# Reading a minibinder interface, step by step

The starting design is a helical minibinder of 90 residues that rests its first two helices against a lysine-rich helix of its target, a nucleotidyltransferase from Candidatus Shapirobacteria.

Target sequence: MYNGDRKVSKKDLIIAKEYLLWLKKNGVRFNKGYIFGSRAKGTARKDSDLDICIVSDDFGKDLHDQRVELMNLSMKISDIIEPHPMTTVDFNDKYNTLAYEVKKWGVVV

Starting design: SDEEEDEDELYDGMMDLMMKLYDKAERSSSSPEAMSKVDSAEPKLINAINNGEGDPRDILREILSLFREFSEDLDEDDEELVAELESFLR

Backbone model:
């Protein structure tokens, strides 16, 4: 699923796991979460976003409302979290450039 | 430091165990009671991670006890995680 050459810090993994558990407790159903972006590539600064892709069969086709809900929930955990909801269909679409990046560089949470 | 890195390893594993515990409690035959116990334990872990409150080993013992109570069968991944976490109690 991802290249094993880039390691996300344990602190970032813990934050992401806290966020995913919080999502679960608030009724958000998802299949997997992935850390991606600069933190997965090893190019992040301390204040860089923590980009988290959340893949779900239950997300609708218009992901704007879903992203707003995920952003609101992230505020309880950390203000560096940048959530990216994605449907399973889009995640498996070989022409989806975000899905390609997550599959190439992402770290399963 | 090595001590800080070991603590992060412990908390990372405890978060994995807590996430598994929620899944097992939902499937338990006494699900409302199981969920209540897990919901009572979860804030202790979060407070330890974020605020340094409580003793991580006591919290781990509580979470492990609940995990054993609500897990009818442990698969290989469950057993590996439990064994890893129990190593922090020695």
């Amino acid at each position: 699923m991802y290249n094993g050459d880039r390691k996300v810090s344990k602190k970032d993994l813990i934050i992401a796991k806290e966020y995913l558990l919080w999502l679960k407790k608030n009724g958000v159903r998802f299949n997997k979460g992935y850390i991606f972006g600069s933190r997965a590539k090893g190019t992040a600064r301390k204040d860089s976003d923590l980009d988290i892709c959340i893949v779900s069969d239950d997300f609708g086709k218009d992901l704007h409302d879903q992203r707003v809900e995920l952003m609101n929930l992230s505020m309880k955990i950390s203000d560096i979290i940048e959530p990216h909801p994605m449907t399973t269909v889009d995640f498996n679409d070989k022409y989806n450039t975000l899905a390609y990046e997550v599959k190439k560089w992402g770290v399963v949470v | 430091s090595d001590e800080e890195e070991d603590e992060d390893e412990l908390y990372d594993g405890m978060m994995d165990l807590m996430m598994k515990l929620y899944d097992k409690a939902e499937r338990s035959s006494s699900s409302p009671e199981a969920m209540s116990k897990v919901d009572s334990a979860e804030p202790k872990l979060i407070n330890a991670i974020n605020n340094g409150e409580g003793d991580p080993r006591d919290i781990l013992r509580e979470i492990l006890s609940l995990f054993r109570e609500f897990s009818e069968d442990l698969d290989e991944d469950d057993e590996e995680l439990v064994a890893e976490l129990e190593s922090f109690l020695r």

Acidic residues on the binder's helix 1 pair with target Lys10, Lys11, Lys17 and Lys24, while helix 2 forms a salt bridge to target Lys25. Both helices also cover the greasy side chains of target Ile14 and Leu21.

All structures and binding outcomes here are computed, and none is measured. Each step makes substitutions in the binder and is compared with the baseline, the best design so far.

## 1. Asp8→Met/Asp12→Ser/Met19→Leu

On helix 1, Asp8 pairs with target Lys11, Asp12 bridges target Lys10 and Lys17, and Met19 leans on target Lys17. What is the predicted binding outcome?

Result: A large reduction.

Met8 lies against target Lys10, Lys11 and Ile14, Ser12 hydrogen-bonds to target Lys17, and Leu19 touches target Leu20, Leu21 and Lys24. The new packing may not repay three lost salt bridges, though no single substitution can be blamed.

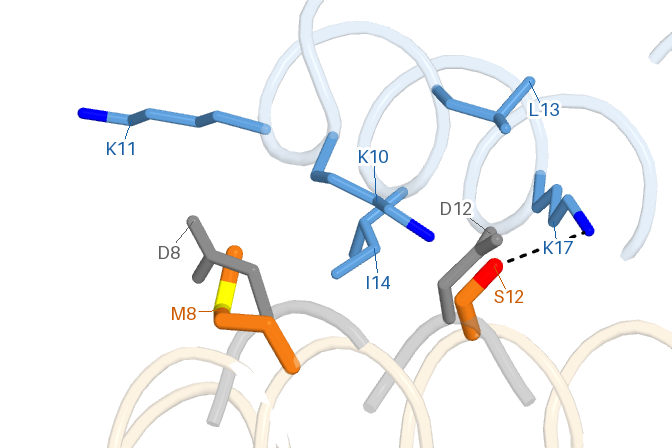
Asp8→Met and Asp12→Ser near target Lys10, Lys11, Ile14 and Lys17, with old side chains gray, new ones orange and target residues blue. The close-ups each come from a single predicted structure, whose polar contacts are dashed; some don't hold up in repeat predictions, and the text doesn't count them.

## 2. Met15→Gln/Asp23→Leu

On helix 1, Met15 rests on target Lys17 and Glu18, and Asp23 pairs with target Lys24. Classify the variant as affinity-enhancing, affinity-reducing or neutral in the model.

Result: Strongly affinity-reducing, as modelled.

The binder adopts a different pose. Gln15 only grazes target Asn31 and Lys32, while Leu23 lands on target Ile14, Lys17 and Glu18. Swapping the greasy and polar positions plausibly spoils the original alignment.

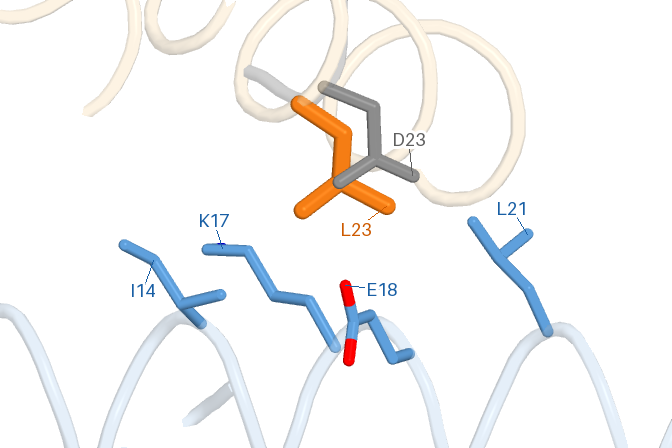
Asp23→Leu near target Ile14, Lys17, Glu18 and Leu21, with the old binder laid onto the new pose.

## 3. Asp16→Asn/Met19→Leu/Asp23→Arg

Along helix 1, Asp16 and Met19 meet target Lys17, and Asp23 meets target Lys24. Would these substitutions make the binder better?

Result: Probably not; predicted binding is far worse.

The model cannot place the binder reliably. Removing two salt-bridging acids and adding a positive charge opposite the target's lysines is a likely cause.

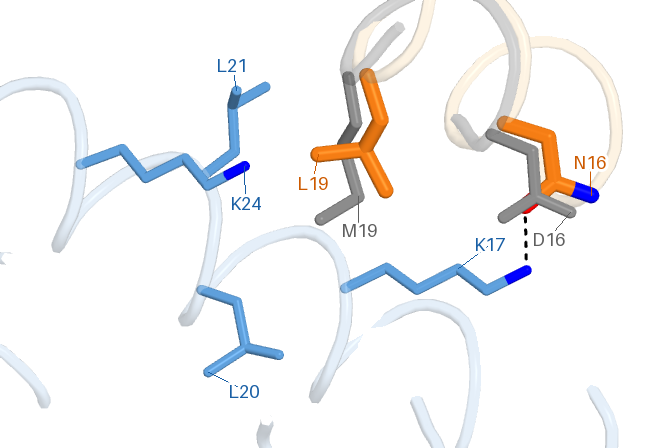
Met19→Leu and Asp16→Asn with target Lys17, Leu20, Leu21 and Lys24.

## 4. Asp39→Glu/Glu42→Met

On helix 2, Asp39 brushes target Lys25, while Glu42 pairs with that lysine and rests on target Leu21. How is binding expected to change?

Result: A large reduction.

No dependable pose emerges. Methionine cannot keep the salt bridge, but the longer acid at 39 could equally be responsible.

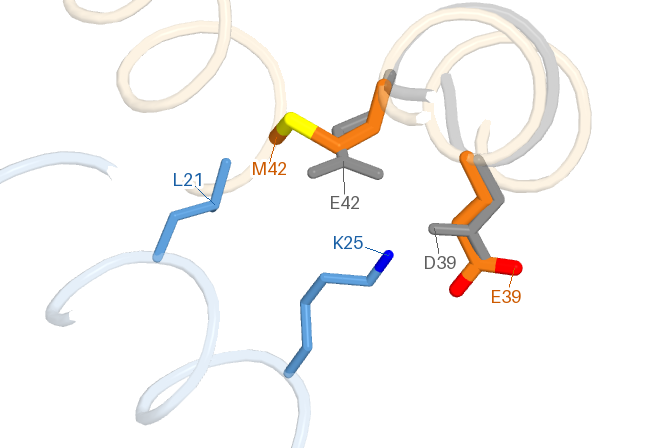
Glu42→Met and Asp39→Glu near target Leu21 and Lys25, with the variant laid onto the earlier design's pose.

## 5. Asp12→Ser/Ile49→Val/Asn50→Gln

Asp12 bridges target Lys10 and Lys17. On helix 2, Ile49 covers target Ile14, and Asn50 grazes target Glu18. Is the predicted effect affinity-enhancing, affinity-reducing or neutral?

Result: Strongly affinity-reducing.

Ser12 hydrogen-bonds to target Lys17, but Val49 and Gln50 hardly reach the target. Binder Met18 and Met19 gain contact with target Leu21, while binder Ile46 leaves target Glu18. Lost charge pairing and a looser helix 2 may both contribute.

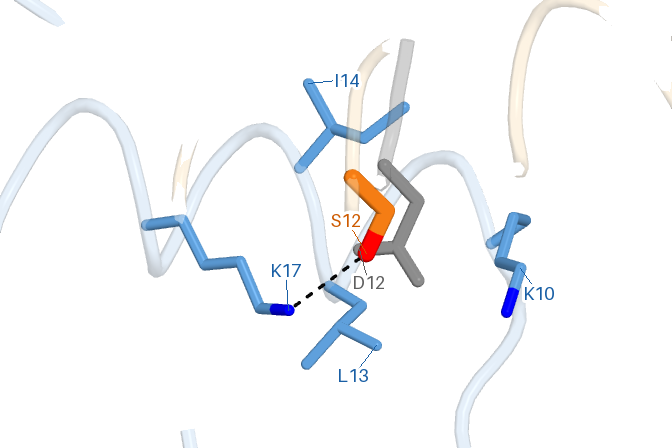
Asp12→Ser with target Lys10, Leu13, Ile14 and Lys17.

## 6. Tyr22→Trp/Asn50→Pro

Tyr22 on helix 1 lies over target Leu21 and Lys25, and Asn50 sits at the fringe by target Glu18. Would this pair improve the binder?

Result: Probably not; it looks far worse in the model.

The binder's placement becomes uncertain. Proline lacks the backbone NH that a helix uses for hydrogen bonding, making it a suspect, although the bulkier ring is not tested separately.

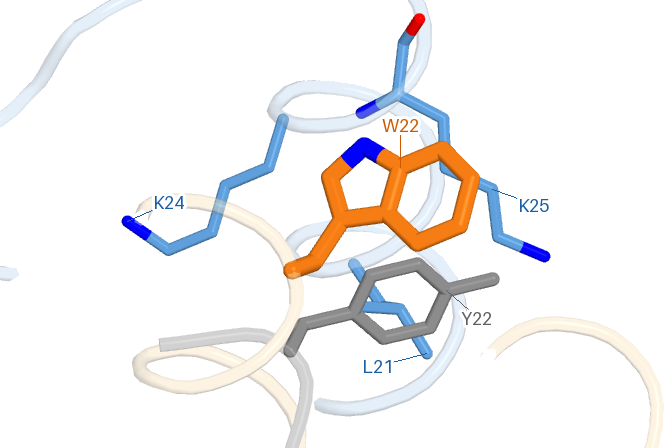
Tyr22→Trp with target Leu21, Lys24 and Lys25.

## 7. Asp8→Gln/Glu9→Trp/Asp39→Glu

Asp8 and Glu9 pair with target Lys11 and Lys10 respectively, and Asp39 skims target Lys25. What is the computed binding outcome?

Result: A large reduction.

Gln8 and Trp9 both settle against target Lys10, and Glu39 finds no lasting partner. Two salt bridges go without any new cover for target Ile14, which may explain the loss.

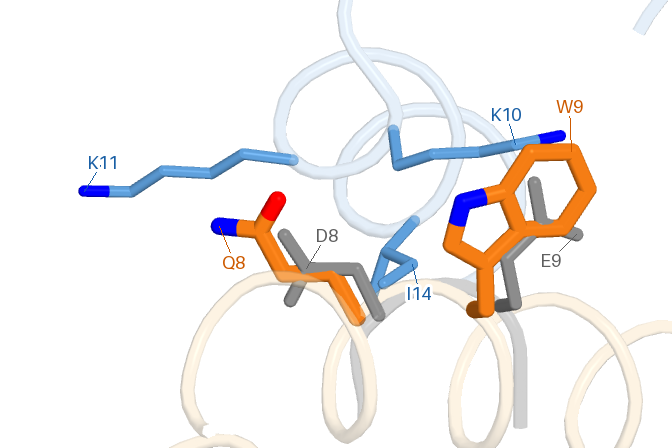
Asp8→Gln and Glu9→Trp with target Lys10, Lys11 and Ile14.

## 8. Asp8→Met/Met35→Lys/Ile49→Val

Asp8 pairs with target Lys11. On helix 2, Met35 has no regular target contact, and Ile49 covers target Ile14. Classify the predicted effect on affinity.

Result: Affinity-enhancing. This variant becomes the baseline.

Met8 packs against target Lys10 and Ile14, Val49 still reaches target Ile14, and Lys35 stays clear. Methionine's flexible, nonpolar chain plausibly suits isoleucine and the carbon stem of lysine. Yet Met8 and Val49 each appeared in a losing variant, so their companions matter.

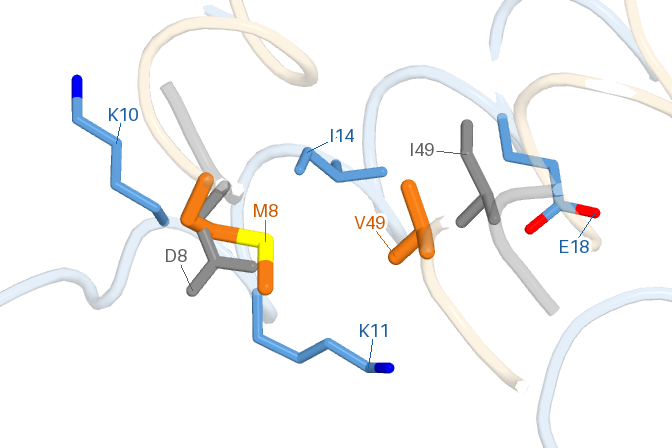
Asp8→Met and Ile49→Val with target Lys10, Lys11, Ile14 and Glu18.

## 9. Asp12→Ser/Gly13→Leu/Ser28→Ala

Asp12 still bridges target Lys10 and Lys17. Neither Gly13 in helix 1 nor Ser28 in a loop steadily touches the target. Would these changes make the binder better?

Result: Probably, yes; predicted binding improves, and all three carry forward.

Ser12 hydrogen-bonds to target Lys17, while Leu13 and Ala28 remain off the interface. Binder Met15 gains target Ile14, and binder Lys35 and Asp39 engage target Lys25, although binder Ile46 slips off target Glu18. Replacing flexible glycine may steady helix 1. Ser12 accompanied losses in steps 1 and 5, so it cannot simply take the credit.

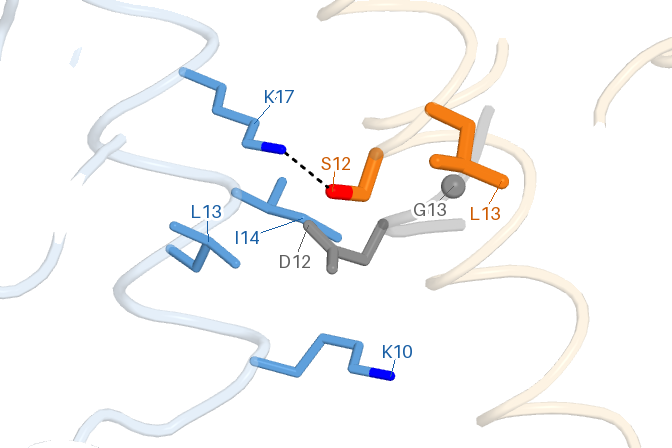
Asp12→Ser and Gly13→Leu with target Lys10, Leu13, Ile14 and Lys17.

## 10. Asp2→Glu/Phe88→His

Asp2 on helix 1 and Phe88 on helix 4 both lie away from the interface. What happens to predicted binding?

Result: A large reduction.

Neither new residue engages the target. Binder Lys35 and Asp39 let go of target Lys25, while binder Glu42 and Ile46 gain packing. The contacts do not explain so large a drop; losing phenylalanine might disturb the binder's own core.

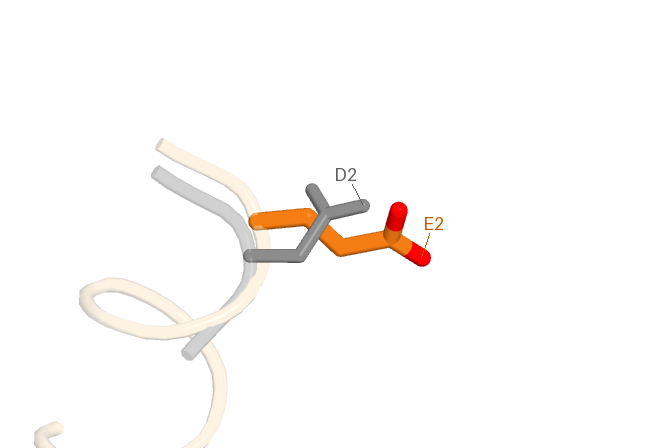
Asp2→Glu, with no target residue close enough to be drawn.

## 11. Tyr11→Ala/Met15→Leu

On helix 1, Tyr11 has no steady target partner, while Met15 spans target Ile14, Lys17, Glu18 and Leu21. Is the variant modelled as affinity-enhancing, affinity-reducing or neutral?

Result: Affinity-enhancing. It becomes the new baseline.

Ala11 grazes target Ile14, and Leu15 rests on target Lys17 and Glu18. Binder Asp16 adds packing against target Lys17, and binder Glu42 against target Leu21 and Lys25. Trimming the ring and using a more compact greasy residue may let the helices seat better.

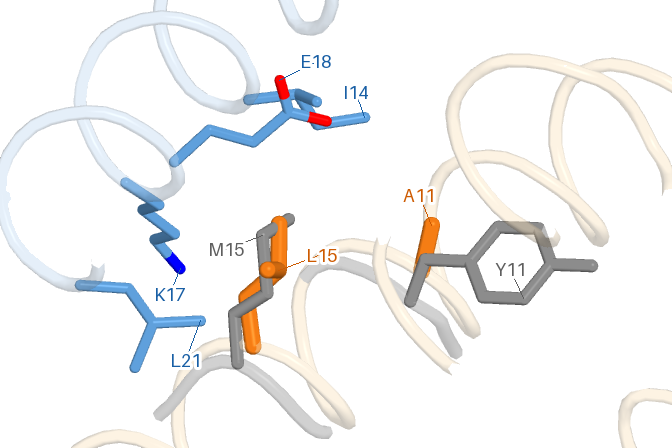
Met15→Leu and Tyr11→Ala with target Ile14, Lys17, Glu18 and Leu21.

## 12. Met8→Glu/Tyr22→Trp/Glu26→Gln

Along helix 1, Met8 covers target Lys10, Lys11 and Ile14, Tyr22 covers target Leu21, Lys24 and Lys25, and Glu26 pairs with target Arg29. Would this set make the binder better?

Result: Probably not; predicted binding looks unchanged, so the baseline stays.

Glu8 keeps contact with target Lys10 and Ile14 and pairs with target Lys11. Trp22 retains target Leu21 and Lys25, while Gln26 loses its partner. One salt bridge may offset the other. Tryptophan fits here, adding to the suspicion of proline in step 6.

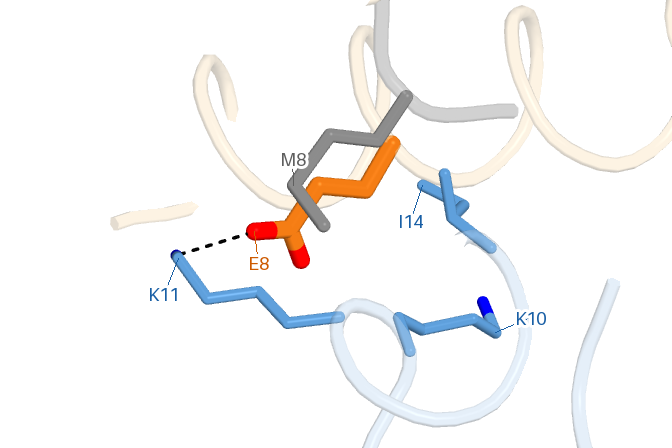
Met8→Glu with target Lys10, Lys11 and Ile14.

## 13. Glu26→Ala/Glu42→Ala/Ile46→Phe

Glu26 pairs with target Arg29. Glu42 touches target Leu21 and pairs with target Lys25, while its helix 2 neighbour Ile46 skims target Glu18 and Leu21. What is the expected binding outcome?

Result: No meaningful shift, and the baseline stands.

Both alanines give up salt bridges, but Phe46 spreads over target Glu18, Leu21 and Trp22, and binder Asp39 takes over pairing with target Lys25. These gains probably balance the losses.

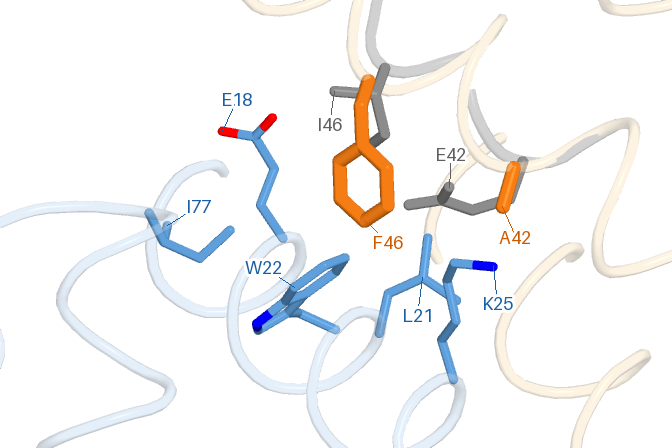
Ile46→Phe and Glu42→Ala with target Glu18, Leu21, Trp22 and Lys25.

## 14. Glu9→Gln/Asp23→Tyr/Val49→Asn

Glu9 pairs with target Lys10 and Asp23 with target Lys24, while Val49 lightly touches target Ile14 and Glu18. How would you classify the predicted effect on affinity?

Result: Affinity-reducing.

Gln9 hydrogen-bonds to target Lys10, Tyr23 leans on target Lys24 and bonds to the backbone of target Asn31, and Asn49 only grazes target Glu18. Binder Glu26 switches from target Arg29 to Lys24, and binder Met19 from target Lys17 to Phe30. Neutral contacts seem not to replace the original charge pairs.

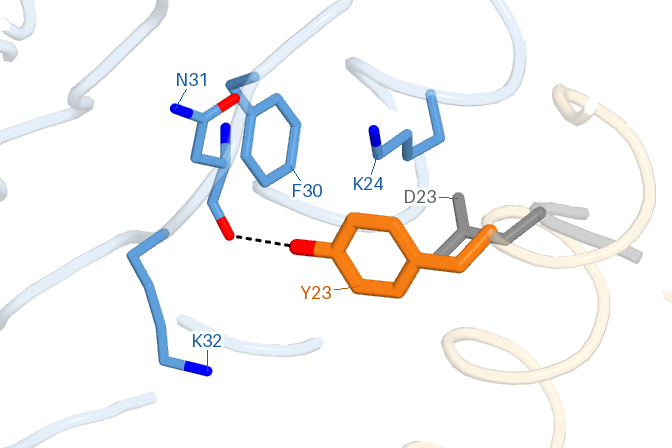
Asp23→Tyr with target Lys24, Phe30, Asn31 and Lys32.

## 15. Leu15→Asn/Asp39→Glu/Glu42→Tyr

Leu15 rests on target Lys17 and Glu18. Asp39 and Glu42 both meet target Lys25, and Glu42 also touches target Leu21. Would these substitutions improve the binder?

Result: Probably not; computed binding is far worse.

The model finds no trustworthy arrangement. A polar residue at 15 accompanies a large loss, as in step 2, but so does Glu39, as in steps 4 and 7. The cause remains unresolved.

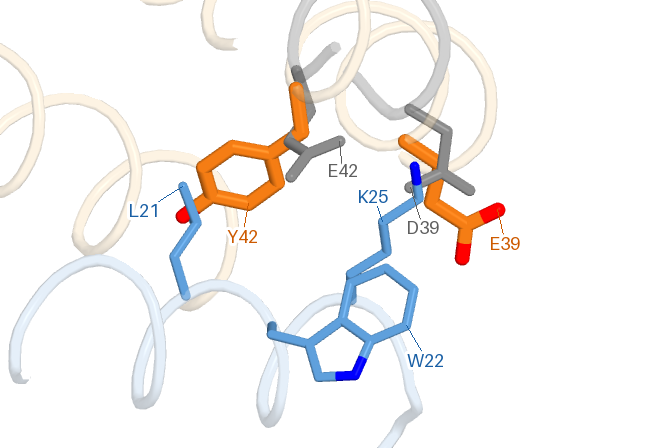
Glu42→Tyr and Asp39→Glu near target Leu21, Trp22 and Lys25, with the variant laid onto the earlier design's pose.

## 16. Met8→Leu/Glu42→Arg/Val49→Ile

Met8 covers target Lys10, Lys11 and Ile14. Glu42 lies on target Leu21 and pairs with target Lys25, and Val49 skims target Ile14 and Glu18. What is the predicted binding outcome?

Result: No meaningful shift; the baseline is kept.

Leu8 and Ile49 reproduce the old contacts. Arg42 loses the salt bridge but lies along target Leu21, Trp22 and Lys25, while binder Lys35 sits near the like charge of target Lys25. Arginine's packing may compensate for the poorer charge match.

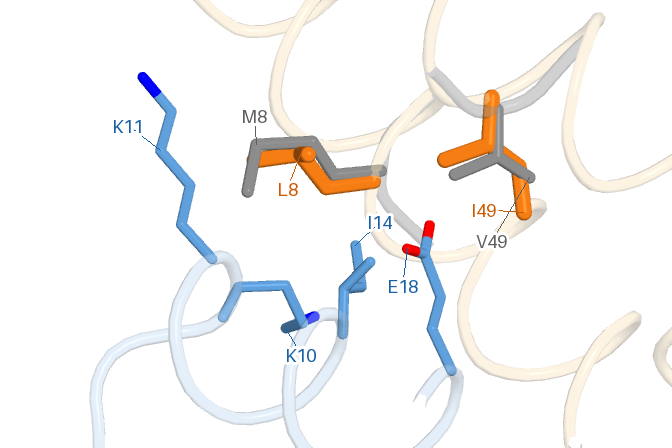
Met8→Leu and Val49→Ile with target Lys10, Lys11, Ile14 and Glu18.

## What this target wants

The best design comes from step 11 and carries Asp8→Met/Tyr11→Ala/Asp12→Ser/Gly13→Leu/Met15→Leu/Ser28→Ala/Met35→Lys/Ile49→Val. Its interface is confidently modelled, and its predicted binding is far better than the start's.

Final design: SDEEEDEMELASLMLDLMMKLYDKAERASSSPEAKSKVDSAEPKLINAVNNGEGDPRDILREILSLFREFSEDLDEDDEELVAELESFLR

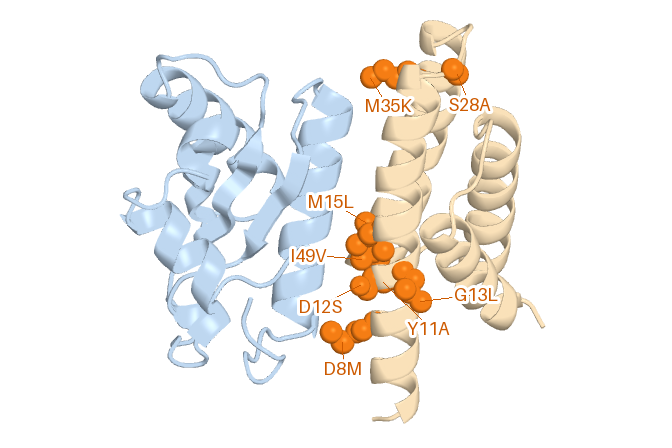
The whole final complex, with the target pale blue, the binder pale orange and side chains that differ from the start as orange spheres.

The predictions favor a nonpolar strip along binder helix 1. Position 8 suits a side chain long enough to reach target Ile14, with methionine, leucine and glutamate all accommodated. Leu15 covers target Lys17 and Glu18, while Met18, Met19 and an aromatic ring at 22 surround target Leu21.

Beside that strip, they favor keeping binder Glu9, Asp16 and Asp23 opposite target Lys10, Lys17 and Lys24. Serine at 12 can serve target Lys17 in a suitable background, and the salt bridge from binder Glu26 appears replaceable. On helix 2, binder Lys35, Asp39 and Glu42 gather around target Lys25, and binder Asn50 hydrogen-bonds to target Glu18. Position 42 can lose its charge when other contacts compensate.

The predictions disfavor variants with polar residues at 15, lost acids at 9, 16 or 23, leucine at 19, glutamate at 39, or a replaced Asn50 or Phe88. Each of these was tested only in combination, so the warnings apply most firmly to the sets tried.